User: The target is a DUF1579 domain-containing protein from Enteractinococcus helveticum, and the binder is a 71-residue minibinder.

Target sequence: MRNEFLEKFGVLIGHWDMMLSDAWFLEPRDTEVQGAATFEWIRDAFIGMRSQLGGEPSYDLMIGYSDARQSYIALYHDERGVSRVFNMTFEGATWNLWRDDPDFYQRFIADVRGEEIAGRWEASEDQGKTWRKDYDLTFRRTVEH

Starting binder: MKLKDIYTKEELKEIKEMAKRKYKGYYKEKVEKLDVENLTFLEIIKLLYPIPGTSAEDRKDTEKLVKGVNR

Computed backbone of the complex, before any changes:
């Protein structure tokens, strides 16, 4: 029996090819980086995501529901020993993640359409007044063999 | 293209110090052993600008590298 609060995110479960593109921090600018992600249930209570980009592990998320906040969060950790807390919503077909920290706001905005997730990461250095795209990130569900 | 084809020896030392500051424990030791001059631009960006885990400081460091490769 699965955590009913997370049922709307069930569409994410499975294996995905990832493609990072149009990144301001890559040279040449049209560089594309292939990767993969897997979303899976963790003891029917959470959704875990693990990923790789360019053949190397990238980042992991633990997705849960905060009853005290009545909202969803994604806990991020990476190899540096850095942790981030992202807020998360899924409304209609739109999946959003964001964090509003004192020095930096960051958000992911994506449309989820069955076999494809088409998203982008953006950042704001002026507390949300203006936003600049960092890169596009698309997911395409992997054909099972 | 290797970083040694883009950056000076002094710039490569600075880049390695940037990477070393970002990693703890086991991974810091791996970074300390890296032959930075022979990495590609993509390889060093993955160390300096982790996605989506970036920060204001990482962004500033990465902007410096992007400016250097385009000079």
């Amino acid at each position: 029996m699965r955590n009913e609060f997370l049922e709307k995110f069930g569409v994410l479960i499975g294996h995905w090819d990832m493609m990072l593109s149009d990144a301001w921090f890559l040279e040449p600018r049209d560089t594309e980086v292939q990767g993969a992600a897997t979303f899976e249930w963790i003891r029917d209570a959470f959704i875990g995501m693990r990923s790789q980009l360019g053949g190397e592990p990238s980042y992991d998320l633990m997705i849960g529901y905060s009853d005290a906040r009545q909202s969803y969060i994604a806990l991020y950790h990476d190899e540096r020993g850095v942790s981030r807390v992202f807020n998360m919503t899924f409304e209609g077909a739109t999946w959003n993640l964001w964090r509003d920290d004192p020095d930096f706001y960051q958000r992911f905005i994506a449309d989820v359409r069955g076999e494809e997730i088409a998203g982008r990461w953006e950042a704001s250095e002026d507390q949300g007044k203006t936003w600049r795209k960092d890169y596009d990130l698309t997911f395409r569900r992997t054909v099972e063999h | 293209m290797k970083l040694k084809d883009i950056y000076t020896k002094e710039e490569l030392k600075e880049i390695k110090e940037m990477a070393k500051r970002k990693y703890k424990g086991y991974y810091k030791e791996k970074v300390e052993k890296l032959d930075v001059e022979n990495l590609t631009f993509l390889e060093i960006i993955k160390l300096l600008y982790p996605i989506p885990g970036t920060s204001a400081e990482d962004r500033k460091d990465t902007e410096k590298l992007v400016k250097g490769v385009n000079r």

What is the site like?

Advisor: Target strands supply aromatic residues such as Tyr76, Phe104 and Trp121, alongside charged Arg84 and Asp134. One target loop carries hydrophobic Trp24, Phe25 and Leu26, and another carries Glu79 and Arg80. All structures and outcomes here are computed, and none is measured in an assay.

User: What does the first step, I45A+T62V+N70K on the binder, do?

Advisor: It ranks higher and becomes the current lead. In helix 4, Val62 keeps threonine's contact with target Trp24 and adds Phe25, plausibly suiting that hydrophobic loop. In helix 3, Ala45 gives up most packing on target Phe25 and Leu26, while binder Leu42 gains Leu26. Lys70 makes no lasting contact. No single mutation can take the credit.

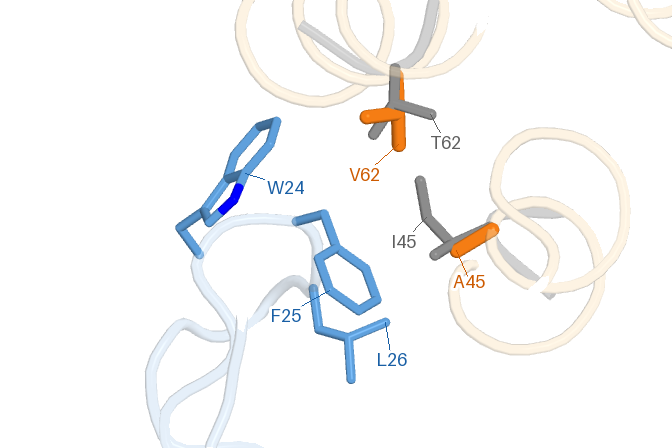
T62V and I45A near target Trp24, Phe25 and Leu26, with old side chains gray, new ones orange and target residues blue. Here and below, any dashes link polar atoms that lie close in one sampled model; the description keeps to bonds found in a majority of the models.

User: And L42A+S55R+R59Y?

Advisor: The calculation strongly disfavors it and cannot place the binder reliably. In the lead, Arg59 in helix 4 forms salt bridges with target Glu125 and Asp134, which neutral tyrosine cannot replace. Alanine also shortens Leu42, which rests on target Leu26 and Val33, while arginine enlarges the marginal loop residue Ser55.

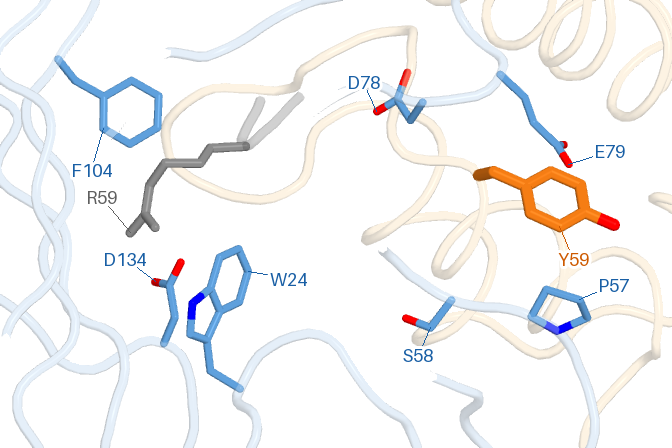
R59Y overlaid on the earlier pose, near target Trp24, Phe104 and Asp134.

User: What about K22R+A45S+G53S?

Advisor: This ranks far lower, with no trustworthy pose. Binder positions 22 and 45 only graze the target in the lead, but loop residue Gly53 hydrogen-bonds through its backbone to target Arg80 and Arg84. A side chain there may crowd the site or distort the loop.

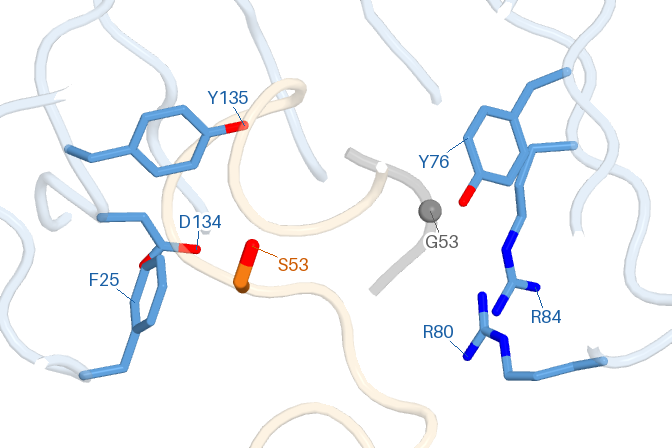
G53S overlaid on the earlier pose, near target Tyr76, Arg80 and Arg84.

User: How does Y23F+Y27W+G53M fare?

Advisor: It is predicted to bind much more weakly. Binder Tyr23 and Tyr27 both lean on target Glu79, and their replacements make no stable contact. Met53 trades glycine's arginine bonds for packing on target Trp24 and Phe25 and a backbone bond to Gln106, suggesting a displaced loop.

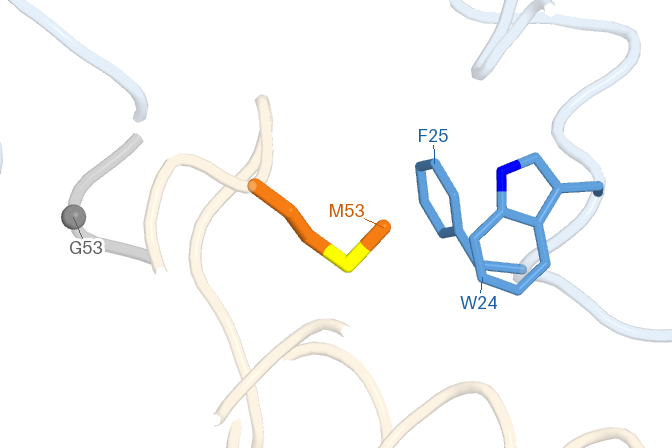
G53M near target Trp24 and Phe25, with the old binder overlaid on the new pose.

User: What comes of K22R+Y49M+V62T?

Advisor: The calculation favors it, making it the current lead. In the binder's loop, flexible Met49 gives up tyrosine's hydrogen bond to target Asp134 and packs on hydrophobic Phe25 and Leu53. Arg22 in helix 1 lies against target Arg80 despite their like charges, and binder Lys24 gains a backbone-to-backbone bond with Arg80. These gains may outweigh the losses, including the restored Thr62's contact with target Phe25.

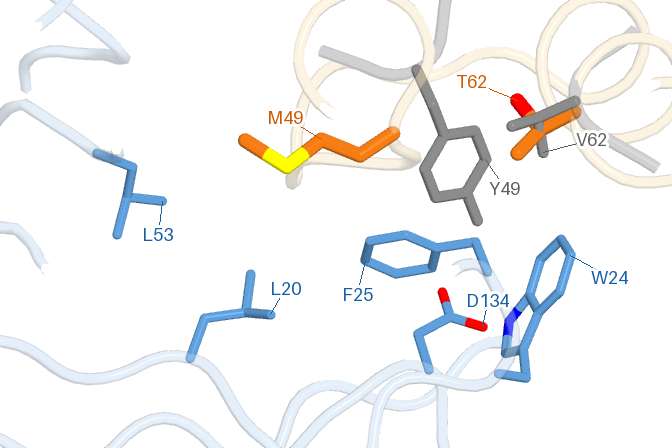
Y49M and V62T near target Trp24, Phe25, Leu53 and Asp134.

User: And K24Y+F41Q+R59K?

Advisor: That ranks much lower. Binder Tyr24 keeps the backbone bond to target Arg80, but Gln41 loses phenylalanine's packing on target Leu26 and Glu27. Lys59 pairs with target Asp134 and no longer with Glu125; arginine's broader charged group may span the two acids better.

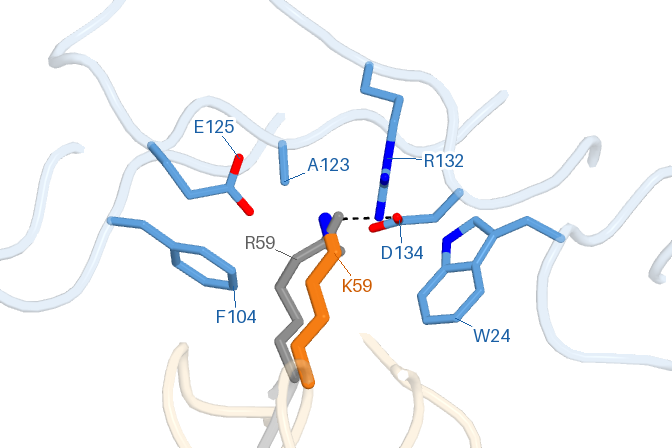
R59K near target Glu125, Arg132 and Asp134.

User: What happens with P52W+G53W?

Advisor: Predicted binding is far weaker. Binder Pro52 nestles among target Tyr59, Tyr76, Phe86 and Trp121, and Gly53 bonds to Tyr76 and Arg84. The tryptophans lose these contacts and merely brush the target, probably because the pocket cannot hold such bulk.

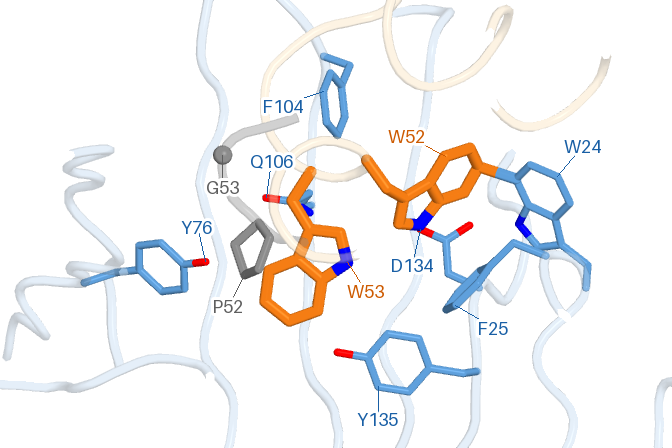
P52W and G53W near target Tyr76, Phe104 and Tyr135, with the old binder overlaid on the new pose.

User: What about F41L+G53D+E63I?

Advisor: It is heavily disfavored, and its pose is uncertain. Leucine removes the ring lying on target Leu26 and Glu27, and isoleucine cannot reproduce binder Glu63's salt bridge with target Arg132. Aspartate might seem suited to the nearby arginines, but it again puts a side chain at Gly53.

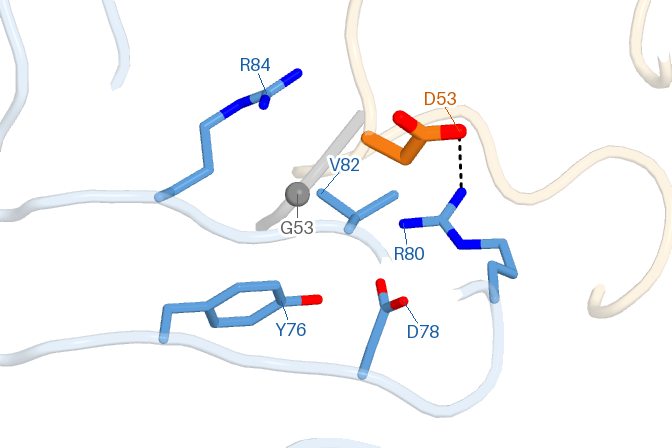
G53D near target Tyr76, Asp78, Arg80 and Arg84.

User: How about K24L+Y27H+T54R?

Advisor: The variant ranks far below the lead. Binder Leu24 retains the backbone bond to target Arg80, and His27 in helix 2 adds a bond to target Glu79's backbone. Arg54, however, loses threonine's packing on target Phe104, and its backbone bond moves from Arg99 to Arg84. A long cation may fit poorly among these arginines.

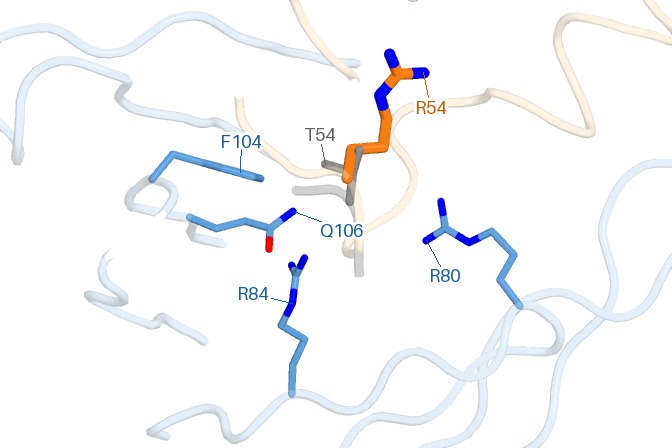
T54R near target Arg80, Arg84 and Phe104.

User: And A45P+T54P+A56E?

Advisor: The calculation strongly disfavors this, finding no dependable placement. Proline lacks a backbone NH, so it may disrupt helix 3 at position 45 or alter the loop where Thr54 bonds to target Arg99. Glu56 replaces an alanine touching target Asp103 and Phe104, risking repulsion from the aspartate.

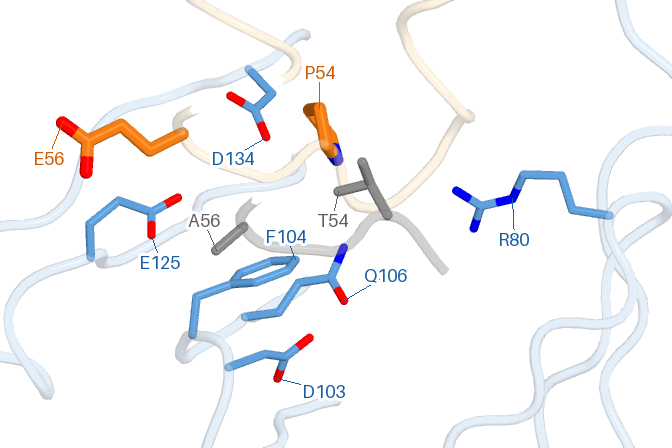
T54P and A56E near target Asp103 and Phe104.

User: What does M49I+R59K do?

Advisor: It ranks far lower and yields no reliable pose. Branched isoleucine may not follow binder Met49's path to target Phe25 and Leu53, and lysine again puts Arg59's paired salt bridges at risk. Either could be responsible.

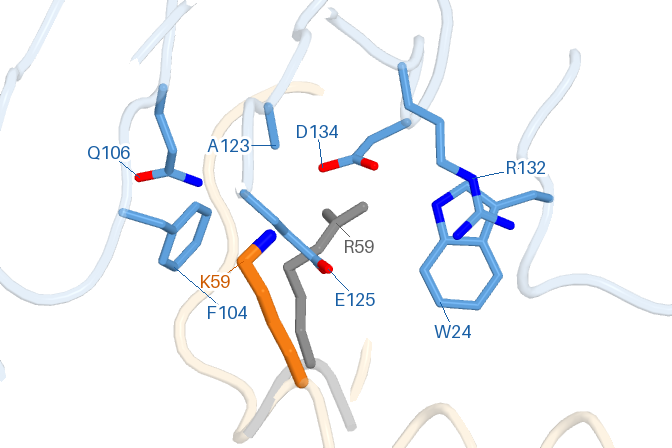
R59K overlaid on the earlier pose, near target Glu125, Arg132 and Asp134.

User: And F41Y+I51N?

Advisor: This is predicted to bind more tightly and becomes the current lead. Tyr41 keeps the ring on target Leu26 and Glu27 and adds a hydrogen bond to Phe25's backbone. Where Ile51 packs against charged target Asp78 and Arg80, Asn51 hydrogen-bonds to Arg80 and, through its backbone, to Gln106. Binder Met49 also gains target Leu20 and Tyr135. Both mutations plausibly satisfy polar partners, though their shares are unresolved.

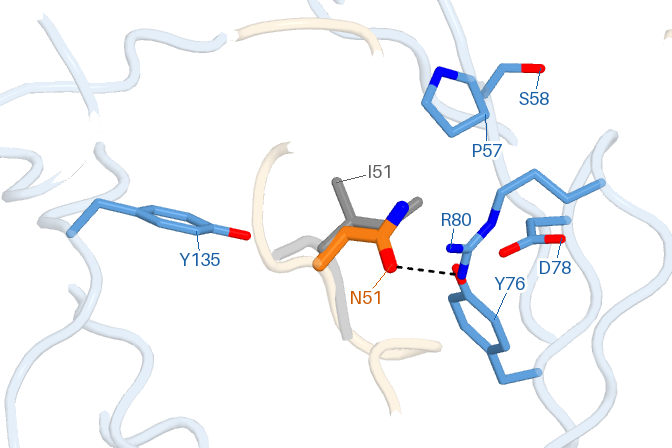
I51N near target Tyr76, Asp78 and Arg80.

User: What about R22A+M49P+T54S?

Advisor: It falls far lower in rank, with an unresolved pose. Each mutation trims a side chain that touches the target: Arg22 at Arg80, Met49 at Leu20, Phe25 and Tyr135, and Thr54 at Phe104. Proline may also constrain the loop.

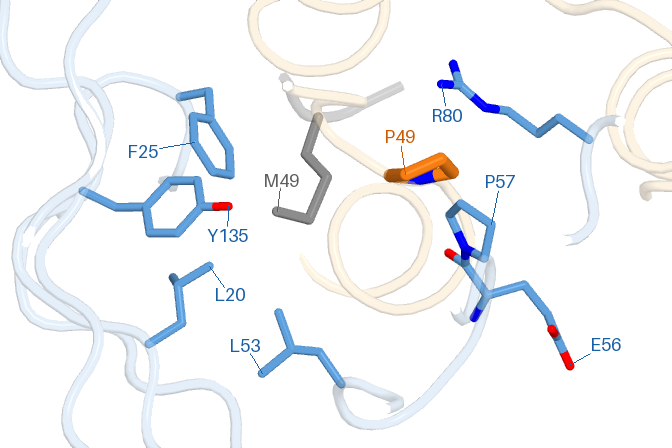
M49P overlaid on the earlier pose, near target Leu20, Phe25 and Tyr135.

User: And K24H+M49P?

Advisor: It is strongly disfavored, again without a credible pose. Binder Lys24 binds target Arg80 through its backbone, which histidine could in principle preserve. Suspicion therefore falls on losing Met49's hydrophobic reach, although that is an inference.

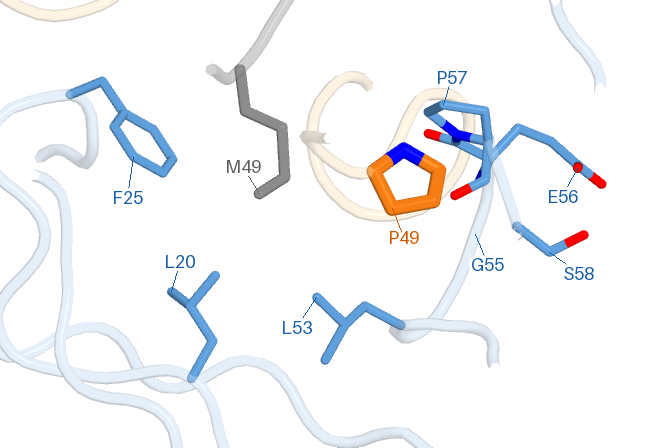
M49P overlaid on the earlier pose, near target Leu20, Phe25 and Leu53.

User: How does R22Y+L42R+A45V do?

Advisor: Much weaker binding is predicted. Val45 packs more fully than alanine on target Phe25 and Leu26, but Tyr22 loses most contact with target Arg80, and Arg42, like leucine, only skims target Val33. Binder Met49 also loses target Leu20. These modest shifts do not readily explain so large a drop.

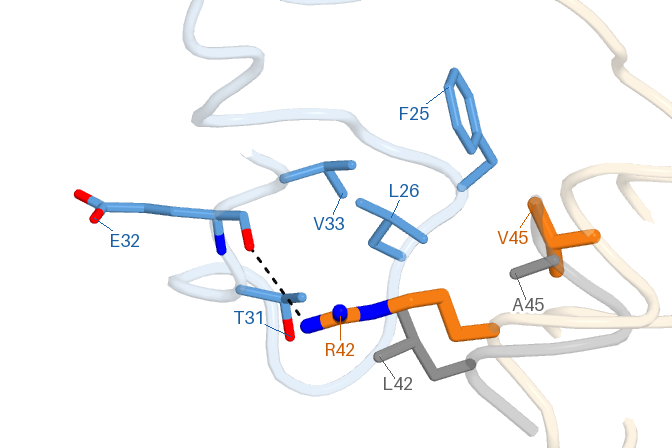
L42R and A45V near target Phe25, Leu26 and Val33.

User: What about Y27W+P50Y+E63Q?

Advisor: It ranks lower. Binder Pro50 sits on target Trp24, Phe25 and Asp134, whereas Tyr50 spreads over Leu20, Phe25, Leu26, Val33 and Leu53, apparently taking Leu20 from binder Met49. Trp27 loses the hydrogen bond to target Glu79, and Gln63 loses the salt bridge to target Arg132. The extra packing seemingly fails to compensate.

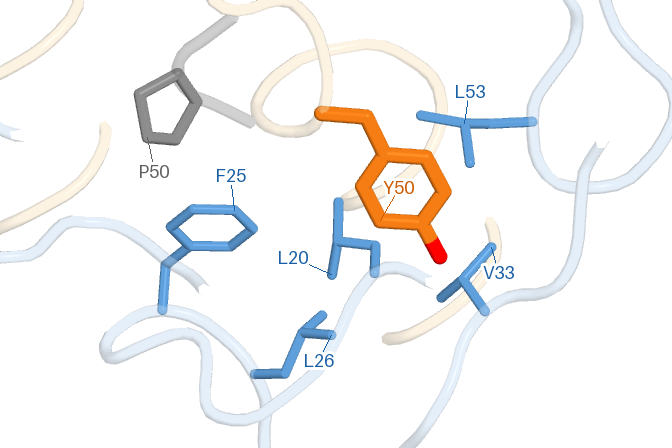
P50Y near target Leu20, Phe25, Val33 and Leu53, with the old binder overlaid on the new pose.

User: Which design is best overall?

Advisor: The lead from the F41Y+I51N step, which carries K22R+F41Y+I45A+Y49M+I51N+N70K relative to the start. It ranks far higher than the starting binder, and its interface is predicted with confidence.

Final sequence: MKLKDIYTKEELKEIKEMAKRRYKGYYKEKVEKLDVENLTYLEIAKLLMPNPGTSAEDRKDTEKLVKGVKR

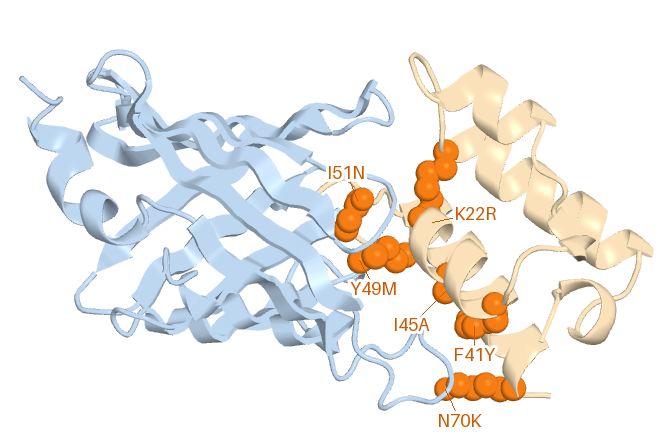
The final complex, with the target pale blue, the binder pale orange and side chains differing from the start as orange spheres.

User: What does this target want from a binder?

Advisor: The predictions favor a compact central loop: flexible, hydrophobic Met49 against target Leu20, Phe25 and Tyr135, polar Asn51 beside target Arg80, Pro52 in the aromatic pocket, then Gly53 and Thr54 offering backbone hydrogen bonds.

Around that loop, they favor binder Tyr41 on the target's Phe25 loop, and binder Arg22, Tyr23, Lys24's backbone and Tyr27 along target Glu79 and Arg80. In helix 4, binder Asp58, Arg59 and Glu63 complement target Arg80, the Glu125 and Asp134 pair, and Arg132, respectively.

They disfavor designs with any tested side chain at binder position 53, bulk at 52 or 54, proline at 49, or a replacement for Arg59. Because every step combines mutations, these preferences are patterns rather than isolated effects.